The target is a SnoaL-like domain-containing protein from the bacterium Phaeodactylibacter, and the sequence shown may be only one domain of it. SnoaL-like domains typically fold into a compact cone of helices packed against a curved sheet.

Target sequence: MKYILHLILLSWLTACQTPWLPSKAAERQIIQTLKDETRYFCERNLSKWAAQWAHVSYASKMYGGDTDFVVFSGWEAIRQHTVDHIREHPEPIEVPEVEVDYHIEYFGKTAWVFYTKKIPQGLAREARFMVQEKGVWKIARMQTIYLITDLSHAKGYDN

The binder is an 82-residue helical miniprotein. It began as this sequence:

Starting design: MSQEEREALLASAAVAFVEKKGTASAVTRAYKAAVPASFSEEEKEEALRRVKKSLREPFKKEGVDPDVFIENLAKLVAFIPH

Here is the predicted structure of the unmutated complex.
């Protein structure tokens, strides 16, 4: 009787600590996927950029600021929009050097990632929905709000 | 809308932004309309030269260099939608 109750309590403690805590490897891979997606976009490398996304019908991309928002629903719409943007702006651009404090919330084989990026022209507040496909973390949703406050100062990251 | 009108709208949006009476969204939309992707590099440079010229006087009051402003705006437009 006594030992059965202790085993149940130990099981609860183990369950709270082990099954719900993701590995540091998952965190590193998620961050790497996000960094790679931005880098390949800036390099105008469509195929490697696309590889960072889950190619699913429920994927979505929203971005904007102030009073304007643009939404693309489904992977094909996201892909075509990116193709069009690269066609209109074919020259590779520098990846903004930013330090980002990623906040990750895990829900099984999915995660929400929240952070604010400083860019030379202001801030980008981003939310990314990540899914694990065949052991690889991919982006399925993007929500980005740009707060642009400075077009008047010289190049470089201002803090 | 004529090219001259598109350039005037960009200049107006730019002035409103530096005066804190307008939005970055308005400026980026006006930039894309005044400097469409179909322009050659020469056409782009001409359009932007005319816009910068019209910004010189109103930007003086705000202490803003039109060359710096347009360079930052072009970089922003090339980075968004990311």
């Amino acid at each position: 009787m006594k030992y059965i109750l202790h085993l149940i309590l130990l099981s609860w403690l183990t369950a709270c600590q082990t099954p719900w805590l993701p590995s540091k490897a998952a965190e590193r891979q998620i961050i790497q996927t996000l960094k790679d997606e931005t880098r390949y976009f800036c390099e105008r490398n469509l195929s490697k950029w696309a590889a960072q996304w889950a190619h699913v019908s429920y994927a979505s991309k929203m971005y904007g600021g102030d009073t304007d928002f643009v939404v693309f629903s489904g992977w094909e719409a996201i892909r075509q929009h990116t193709v069009d943007h690269i066609r209109e702006h074919p020259e590779p651009i520098e990846v903004p050097e930013v330090e980002v404090d990623y906040h990750i919330e895990y829900f099984g084989k999915t995660a929400w990632v929240f952070y604010t990026k400083k860019i030379p022209q202001g801030l980008a507040r981003e939310a990314r929905f990540m899914v694990q496909e065949k052991g690889v973390w991919k982006i399925a949703r993007m929500q980005t709000i740009y707060l642009i406050t400075d077009l008047s100062h010289a190049k470089g990251y201002d803090n | 809308m004529s090219q001259e009108e598109r350039e005037a709208l960009l200049a107006s949006a730019a002035v409103a932004f530096v005066e804190k009476k307008g939005t970055a969204s308005a400026v980026t939309r006006a930039y894309k309309a005044a400097v469409p992707a179909s322009f050659s590099e020469e056409e782009k440079e001409e359009a932007l030269r005319r816009v910068k010229k019209s910004l010189r006087e109103p930007f003086k009051k705000e202490g803003v260099d039109p060359d710096v402003f347009i360079e930052n705006l072009a970089k922003l437009v090339a980075f968004i939608p990311h």

The site combines greasy and charged surface. Cys42, Ile93, Pro96, Tyr146 and Ile148 of the target offer hydrophobic contact, Asp66 and Asp68 bring negative charge, and a loop from Thr149 to Ala154 runs along one edge. Most of the starting binder's contacts came from its last helix and the tail after it, residues 64 to 82, with helix 2 reaching the two aspartates.

No laboratory affinity measurements support what follows: structures and outcomes alike were computed. Each design was compared with the template, meaning the best design so far, and replaced it only if predicted to bind better.

## Design 1: L76E, V77T and F79N

The grip of the L76E, V77T, F79N variant on the target was predicted to loosen sharply, so the template stayed as it was. All three positions lie on the binder's last helix. In the template, Leu76 lay against the target's Gln121 and Ile148, Val77 brushed His85 and His89, and Phe79 sat among Cys42, Ile93, Pro96 and Tyr146. The model could not place the new version with confidence. A likely reason is that a charge and a polar amide replaced greasy side chains on a largely greasy surface, though the three changes cannot be separated.

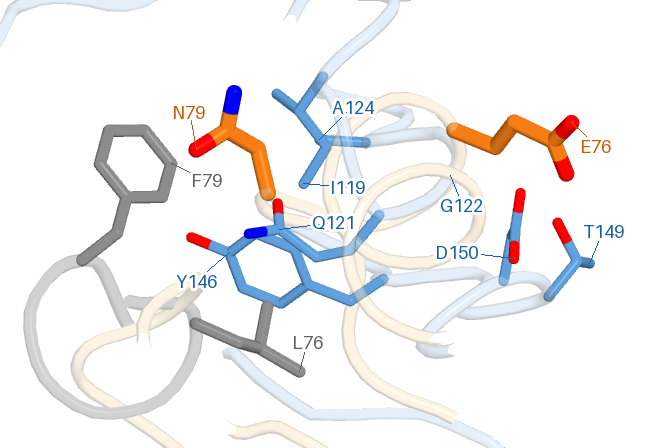
L76E and F79N near the target's Ile119, Gln121 and Tyr146, laid onto the earlier pose, with old side chains gray, new ones orange and target residues blue. The close-ups each come from a single predicted structure, whose polar contacts are dashed; the text follows the consensus of the predictions, so the two can differ.

## Design 2: E71K, I80R and H82R

Due to E71K, I80R and H82R, the interaction was predicted to be severely undermined, and the template was kept. Glu71, on the last helix, had no steady contact with the target. Ile80 and His82 sit in the tail. Ile80 rested against the target's Tyr63 and Tyr146, while His82 hydrogen-bonded to Glu37 and Thr38 and touched Phe41. No reliable placement came back for the variant. Arginine at position 80 probably suited the two tyrosines less well than greasy isoleucine, but the blame cannot be divided.

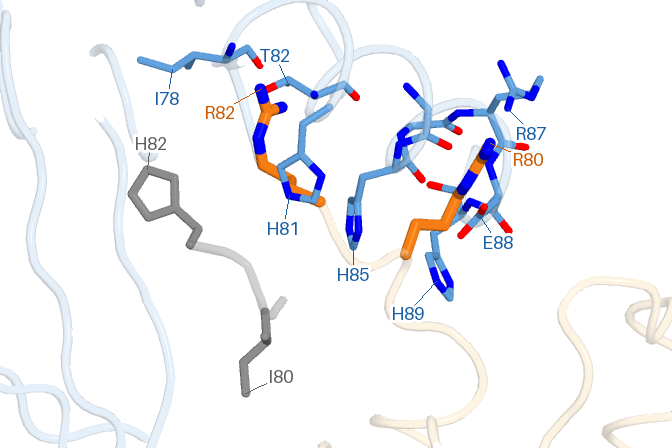
I80R and H82R, laid onto the earlier pose, with the target's His81, His85 and Glu88 among the residues drawn.

## Design 3: P81G

Binding to the target under P81G was predicted to be badly impaired, and the template did not change. Pro81 is in the tail, where its ring touched the target's Tyr63 and His85 and its backbone hydrogen-bonded to Lys61. With glycine there, the model was no longer sure where the binder belonged. Glycine has no side chain and bends more freely than proline, so this template may have relied on proline's contact, its stiffness, or both.

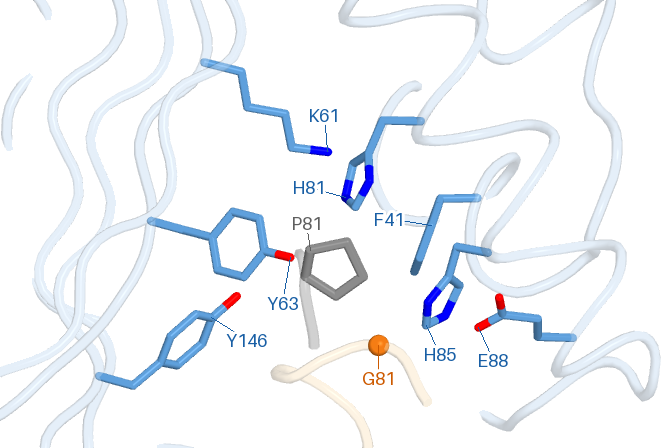
P81G, laid onto the earlier pose, beside the target's Lys61, Tyr63, His85 and Tyr146.

## Design 4: E71P, A78M and I80W

The grip of the E71P, A78M, I80W variant on the target was predicted to loosen sharply, leaving the template in place. Glu71 made no steady contact. Ala78, near the end of the last helix, hydrogen-bonded through its backbone to the target's Arg44 and His85, and Ile80 lay against Tyr63 and Tyr146. None of these contacts could be traced with confidence afterwards. Proline commonly disrupts helices, so E71P may have disturbed the helix that carries much of the interface, although the two bulkier side chains may also have contributed.

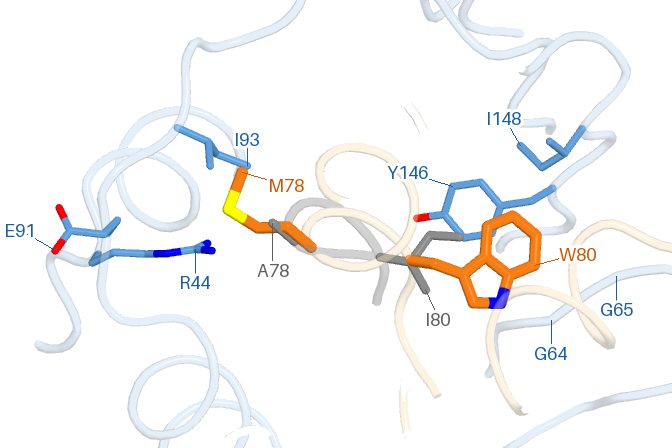
A78M and I80W, laid onto the earlier pose, near the target's Arg44, Ile93, Tyr146 and Ile148.

## Design 5: F79Y, I80Y and P81G

Due to F79Y, I80Y and P81G, the interaction was predicted to be severely undermined, and the template carried on unchanged. These three neighbors span the end of the last helix and the start of the tail. Phe79 and Ile80 both touched the target's Tyr146, and Pro81 touched Tyr63 and His85. The variant had no trustworthy placement. P81G alone had already failed on this template, so it may account for the result, which says little about either tyrosine.

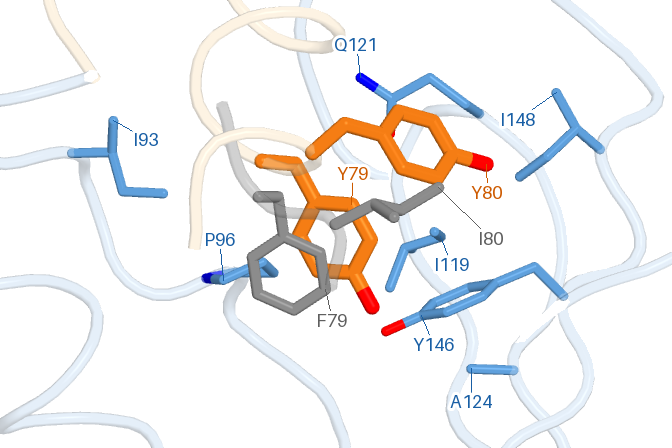
F79Y and I80Y, laid onto the earlier pose, around the target's Ile93, Pro96, Ile119 and Tyr146.

## Design 6: R29K

Binding to the target under R29K was predicted to be badly impaired, so the template held. Arg29, on the binder's helix 2, formed a salt bridge with the target's Asp68. Lysine carries the same positive charge, yet the model found no dependable position for this version. Charge alone therefore seems not to be enough. Arginine's larger head group, which can form more hydrogen bonds than lysine's, may be what mattered.

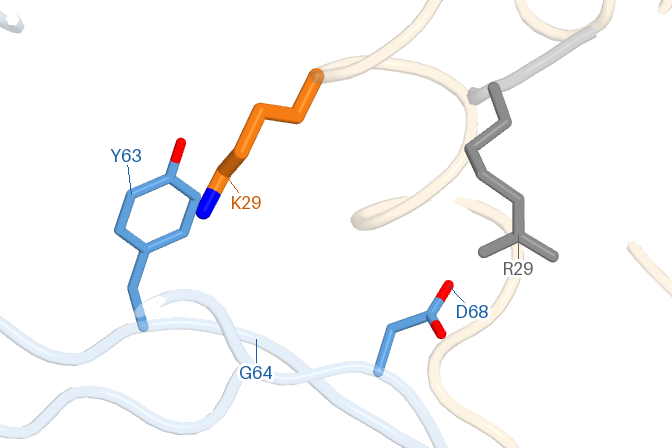
R29K, laid onto the earlier pose, facing the target's Asp68, with Tyr63 and Gly64 nearby.

## Design 7: V18L, F69N and I80T

The grip of the V18L, F69N, I80T variant on the target was predicted to loosen sharply, and the template remained. Val18, on helix 1, only grazed the target's Ser152. Phe69, on the last helix, lay against Leu151, and Ile80 in the tail met Tyr63 and Tyr146. The model could not settle on a pose for the new design. F69N and I80T both put smaller, more polar side chains where greasy ones had been, a plausible shared cause that this design cannot split.

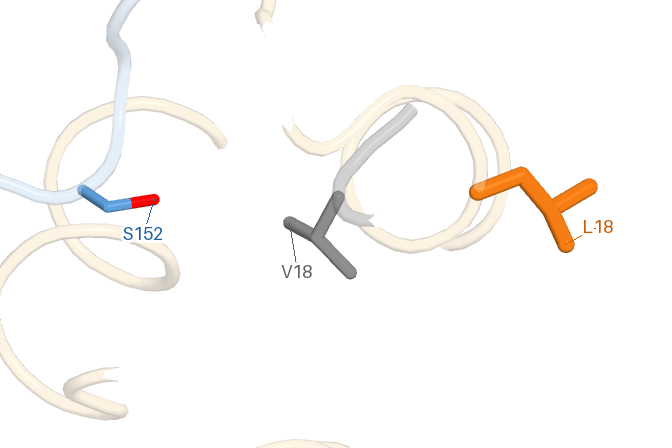
V18L, laid onto the earlier pose, beside the target's Ser152.

## Design 8: A37S, P81G and H82R

Due to A37S, P81G and H82R, the interaction was predicted to be severely undermined, and the template was retained. Ala37, in a loop, touched the target's Glu88. Pro81 met Tyr63 and His85, and His82 hydrogen-bonded to Glu37 and Thr38. After the changes, no contact could be assigned reliably. P81G had been enough to cause such a loss on its own, so A37S and H82R cannot be judged here.

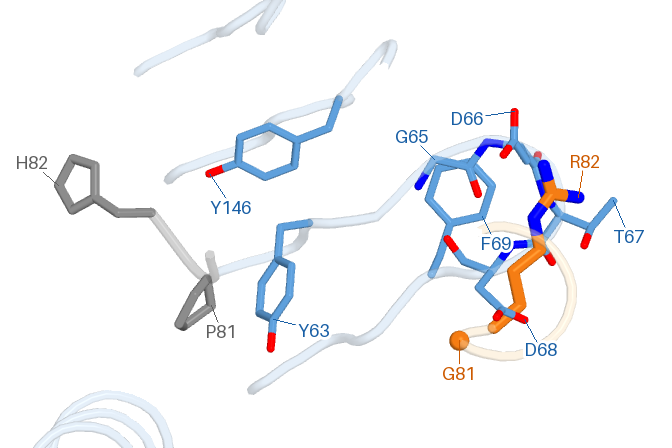
P81G and H82R, laid onto the earlier pose, with the target's Tyr63, Asp66, Asp68 and Tyr146 among the residues drawn.

## Design 9: A8S, E71K and F79Y

Binding to the target under A8S, E71K and F79Y was predicted to be badly impaired, and the template stood. Ala8, on helix 1, and Glu71, on the last helix, had no steady contact with the target. Only Phe79 did, among Cys42, Ile93, Pro96 and Tyr146. The variant's placement was too uncertain to read. The contacts do not explain the size of this loss, nor which substitution caused it.

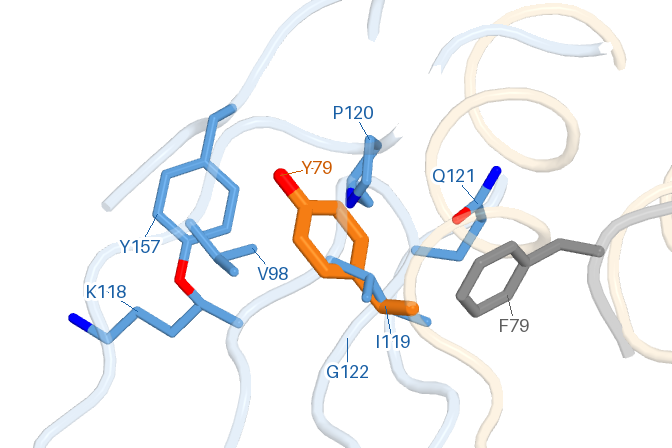
F79Y, laid onto the earlier pose, with the target's Ile119, Pro120 and Gln121 among the residues drawn.

## Design 10: A24M

The grip of the A24M variant on the target was predicted to loosen, and the template was not replaced. Ala24, at the start of helix 2, rested against the target's Ile148. This time the pose was clear. Met24 kept Ile148, added Tyr146, and gained a hydrogen bond from its backbone to Asp66. More contact did not mean better predicted binding. Methionine is much longer than alanine, and fitting it in may have cost more than the new contacts returned.

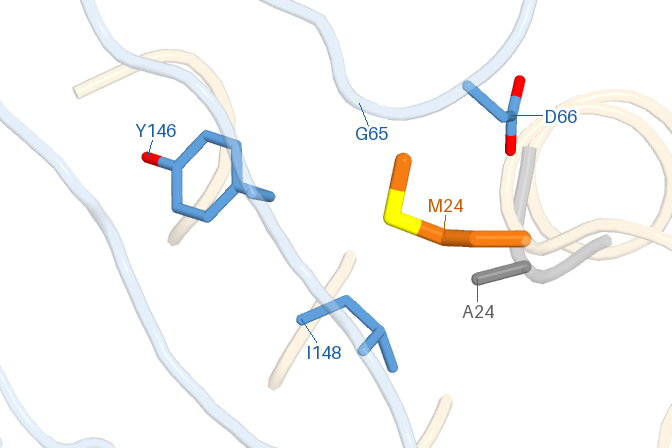
A24M near the target's Asp66, Tyr146 and Ile148.

## Design 11: R29K, A37V and F79Y

Due to R29K, A37V and F79Y, the interaction was predicted to be severely undermined, so the template persisted. Arg29 had its salt bridge to the target's Asp68, Ala37 touched Glu88, and Phe79 filled the greasy patch around Ile93 and Pro96. The model had no confidence in where the new version sat. R29K had brought a similar loss alone and may be sufficient explanation, which leaves A37V and F79Y unresolved.

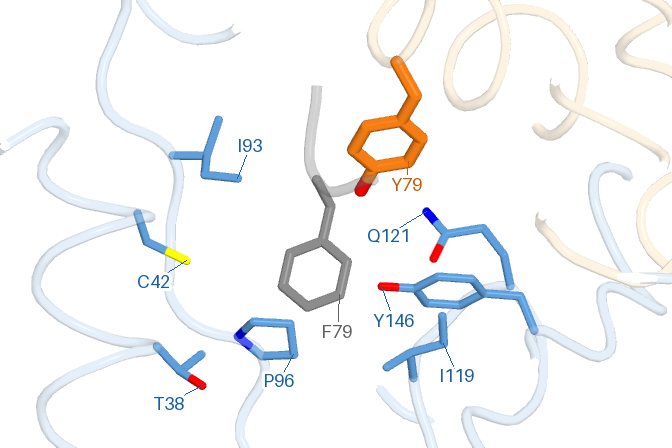
F79Y, laid onto the earlier pose, among the target's Cys42, Ile93, Pro96, Ile119 and Tyr146.

## Design 12: S25E, F69L and E71R

Binding to the target under S25E, F69L and E71R was predicted to be badly impaired, and the template was left alone. Ser25, on helix 2, hydrogen-bonded through its side chain to the backbone of the target's Gly65 and lay against Asp68. Phe69 met Leu151, and Glu71 touched nothing steadily. No firm pose emerged. S25E placed a negative charge beside Asp68, where repulsion is a likely problem, but the other two substitutions could have contributed.

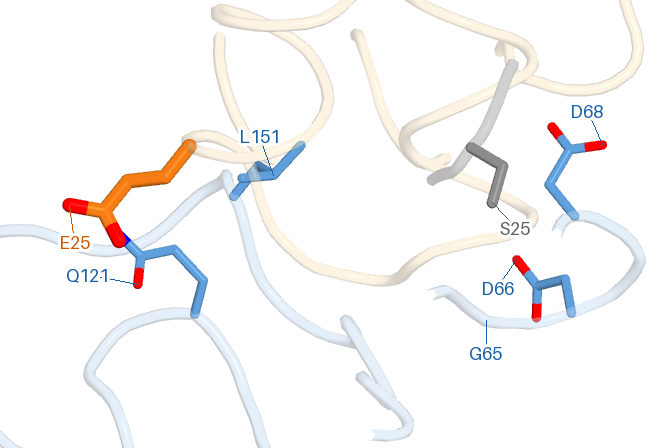
S25E, laid onto the earlier pose, facing the target's Gly65, Asp66 and Asp68.

## Design 13: T28I, V64I and F79Y

The grip of the T28I, V64I, F79Y variant on the target was predicted to tighten, and this design became the new template. Residue 28, on helix 2, had no steady contact before or after. Residue 64, in the loop before the last helix, lay against the target's Ser152 both times. Tyr79 kept all of Phe79's neighbors, added Ile119, and hydrogen-bonded to Lys117. Tyrosine keeps the aromatic ring and adds a hydroxyl, which may suit this patch with its nearby lysine. Even so, the gain belongs to the three substitutions together.

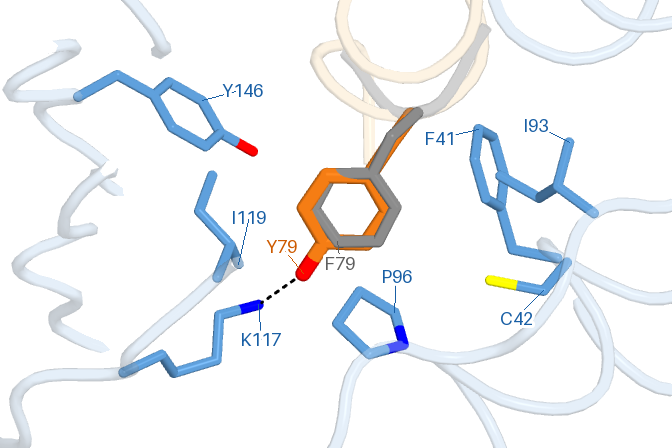
F79Y among the target's Cys42, Ile93, Pro96, Lys117, Ile119 and Tyr146.

## Design 14: F69Y

Due to F69Y, the interaction was predicted to be essentially undisturbed, and the template from design 13 was kept. Residue 69, on the last helix, rested against the target's Leu151 as either phenylalanine or tyrosine. Elsewhere, the binder's Leu73 picked up contact with Leu151 while Tyr79 lost Ile119. Both side chains are aromatic and similar in size, which probably explains why so little changed.

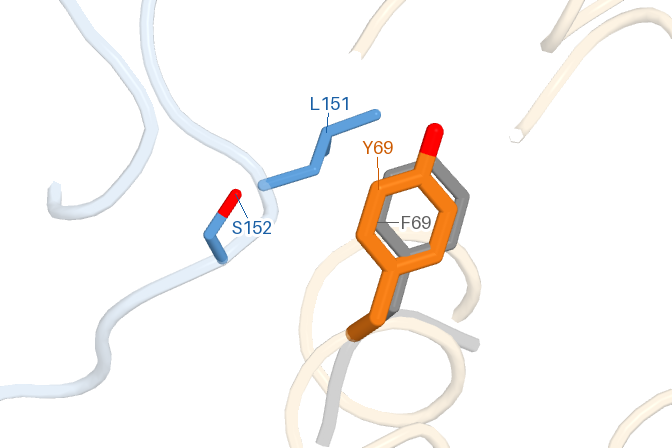
F69Y beside the target's Leu151 and Ser152.

## Design 15: L73V, L76F and P81E

Binding to the target under L73V, L76F and P81E was predicted to be badly impaired, and the template was unchanged. Leu73 only skimmed the target's Leu151, Leu76 lay against Gln121 and Ile148, and Pro81 met Tyr63 and His85 while its backbone hydrogen-bonded to Lys61. The model lost its confident placement. Phenylalanine is bulkier than leucine and may have been crowded at position 76, though L73V and P81E remain equally open to suspicion.

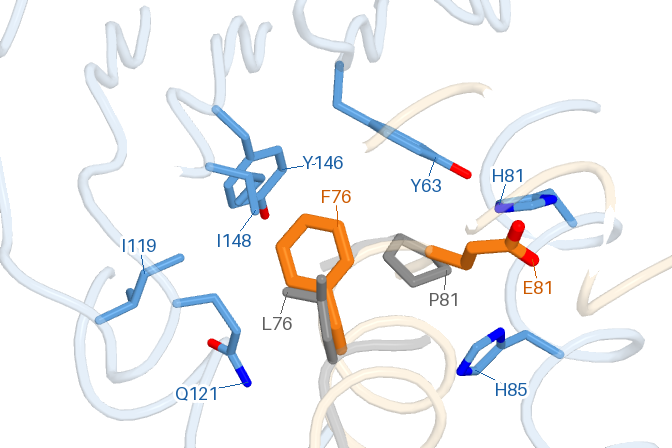
L76F and P81E near the target's Tyr63, His85, Gln121 and Ile148.

## Design 16: N72T, L76A and I80Q

The grip of the N72T, L76A, I80Q variant on the target was predicted to loosen sharply, so the template survived. Asn72, on the last helix, hydrogen-bonded through its side chain to the backbone of the target's Leu151 and through its own backbone to Gln121. Leu76 met Gln121 and Ile148, and Ile80 met Tyr63 and Tyr146. None of this could be confirmed afterwards. L76A and I80Q both gave up greasy surface, a probable but unseparated cause alongside the loss of Asn72.

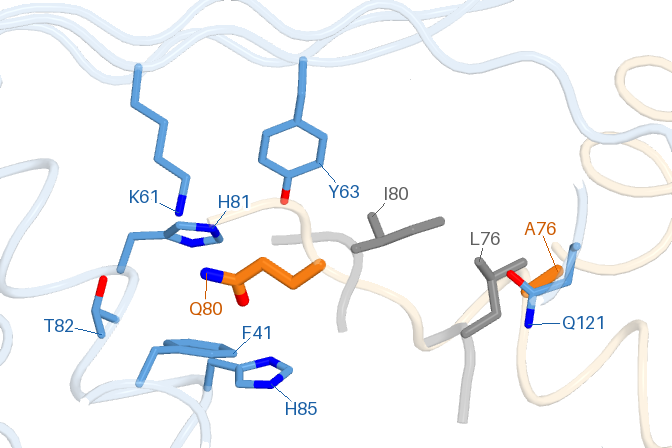
L76A and I80Q, with the target's Lys61, Tyr63, His85 and Gln121 among the residues drawn.

## Design 17: A74R

Due to A74R, the interaction was predicted to be reinforced, and the variant became the template. Residue 74 is on the last helix but had no steady contact with the target as either alanine or arginine. The visible shift was at the binder's Tyr79, which gained a hydrogen bond and close contact with the target's Glu97 while losing Cys42. The substitution was made alone, so the predicted gain is its own, but the contacts do not show how it arose.

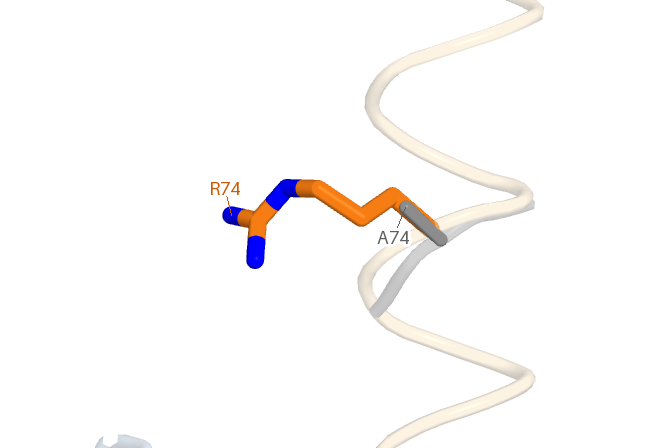
A74R on the binder's last helix, with no target residue close enough to be drawn.

## Design 18: E41K, E62Q and P81G

Binding to the target under E41K, E62Q and P81G was predicted to be improved, and this design took over as the template. Residues 41 and 62, on helix 3, had no steady contact before or after. Gly81 lost proline's touch on the target's His85, but its backbone hydrogen-bonded to Tyr146 as well as Lys61. Elsewhere, the binder's Lys44 gained a hydrogen bond to the backbone of Glu88, and Arg29 settled against Asp68, while Thr23 lost Asp66 and the Ser25 side chain lost the backbone of Gly65. P81G had failed alone on the starting template, so its effect may depend on the surrounding sequence. The gain cannot be assigned to any one substitution.

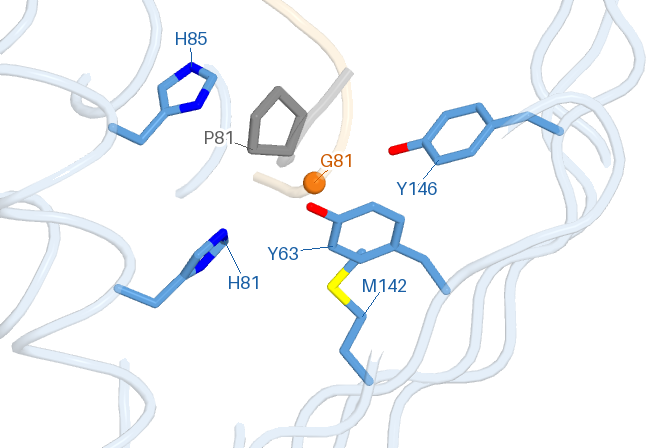
P81G near the target's Tyr63, His81, His85, Met142 and Tyr146.

## The best design overall

The last template was the best of the run, predicted to bind far better than the starting design. It carried T28I, E41K, E62Q, V64I, A74R, F79Y and P81G.

Final design: MSQEEREALLASAAVAFVEKKGTASAVIRAYKAAVPASFSKEEKEEALRRVKKSLREPFKKQGIDPDVFIENLRKLVAYIGH

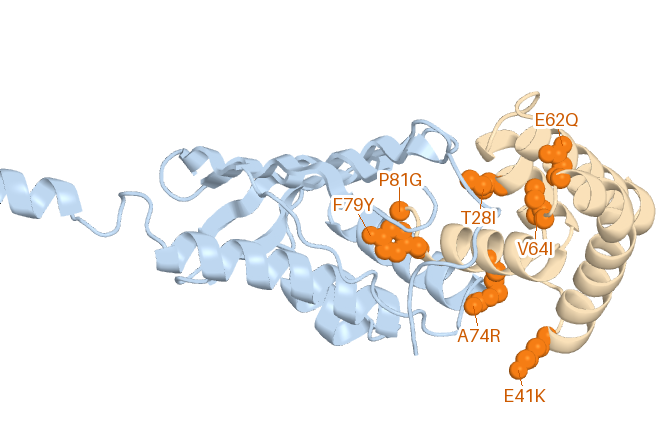
The whole final complex, with the target pale blue, the binder pale orange, and the side chains that differ from the start shown as orange spheres.

## What this target wants from a binder

The predictions favor a last helix that presents greasy and aromatic side chains. Position 79 carries much of the contact and suits an aromatic residue. Tyrosine, which can also reach the target's Lys117, was in the best design, though it failed in three other combinations. Position 69 accepted phenylalanine or tyrosine equally well. Leucine at 76 and isoleucine at 80 are the safer choices, since every replacement tried there failed, always alongside other changes. Asn72 and His82 deserve the same cautious protection for their hydrogen bonds.

On helix 2, the clearest need is arginine at 29, facing the target's Asp68, because lysine failed there even alone. Position 24 favors small alanine over methionine. A negative charge at 25, close to Asp66 and Asp68, looks unwise, though it was tested only in company.

Position 81 depends on context: glycine failed alone in the starting template, yet was part of the best design. Residues away from the interface can matter too, as A74R showed. What to avoid, on these predictions, is placing charged or strongly polar side chains in the greasy patches, or assuming that more contacts mean a stronger grip.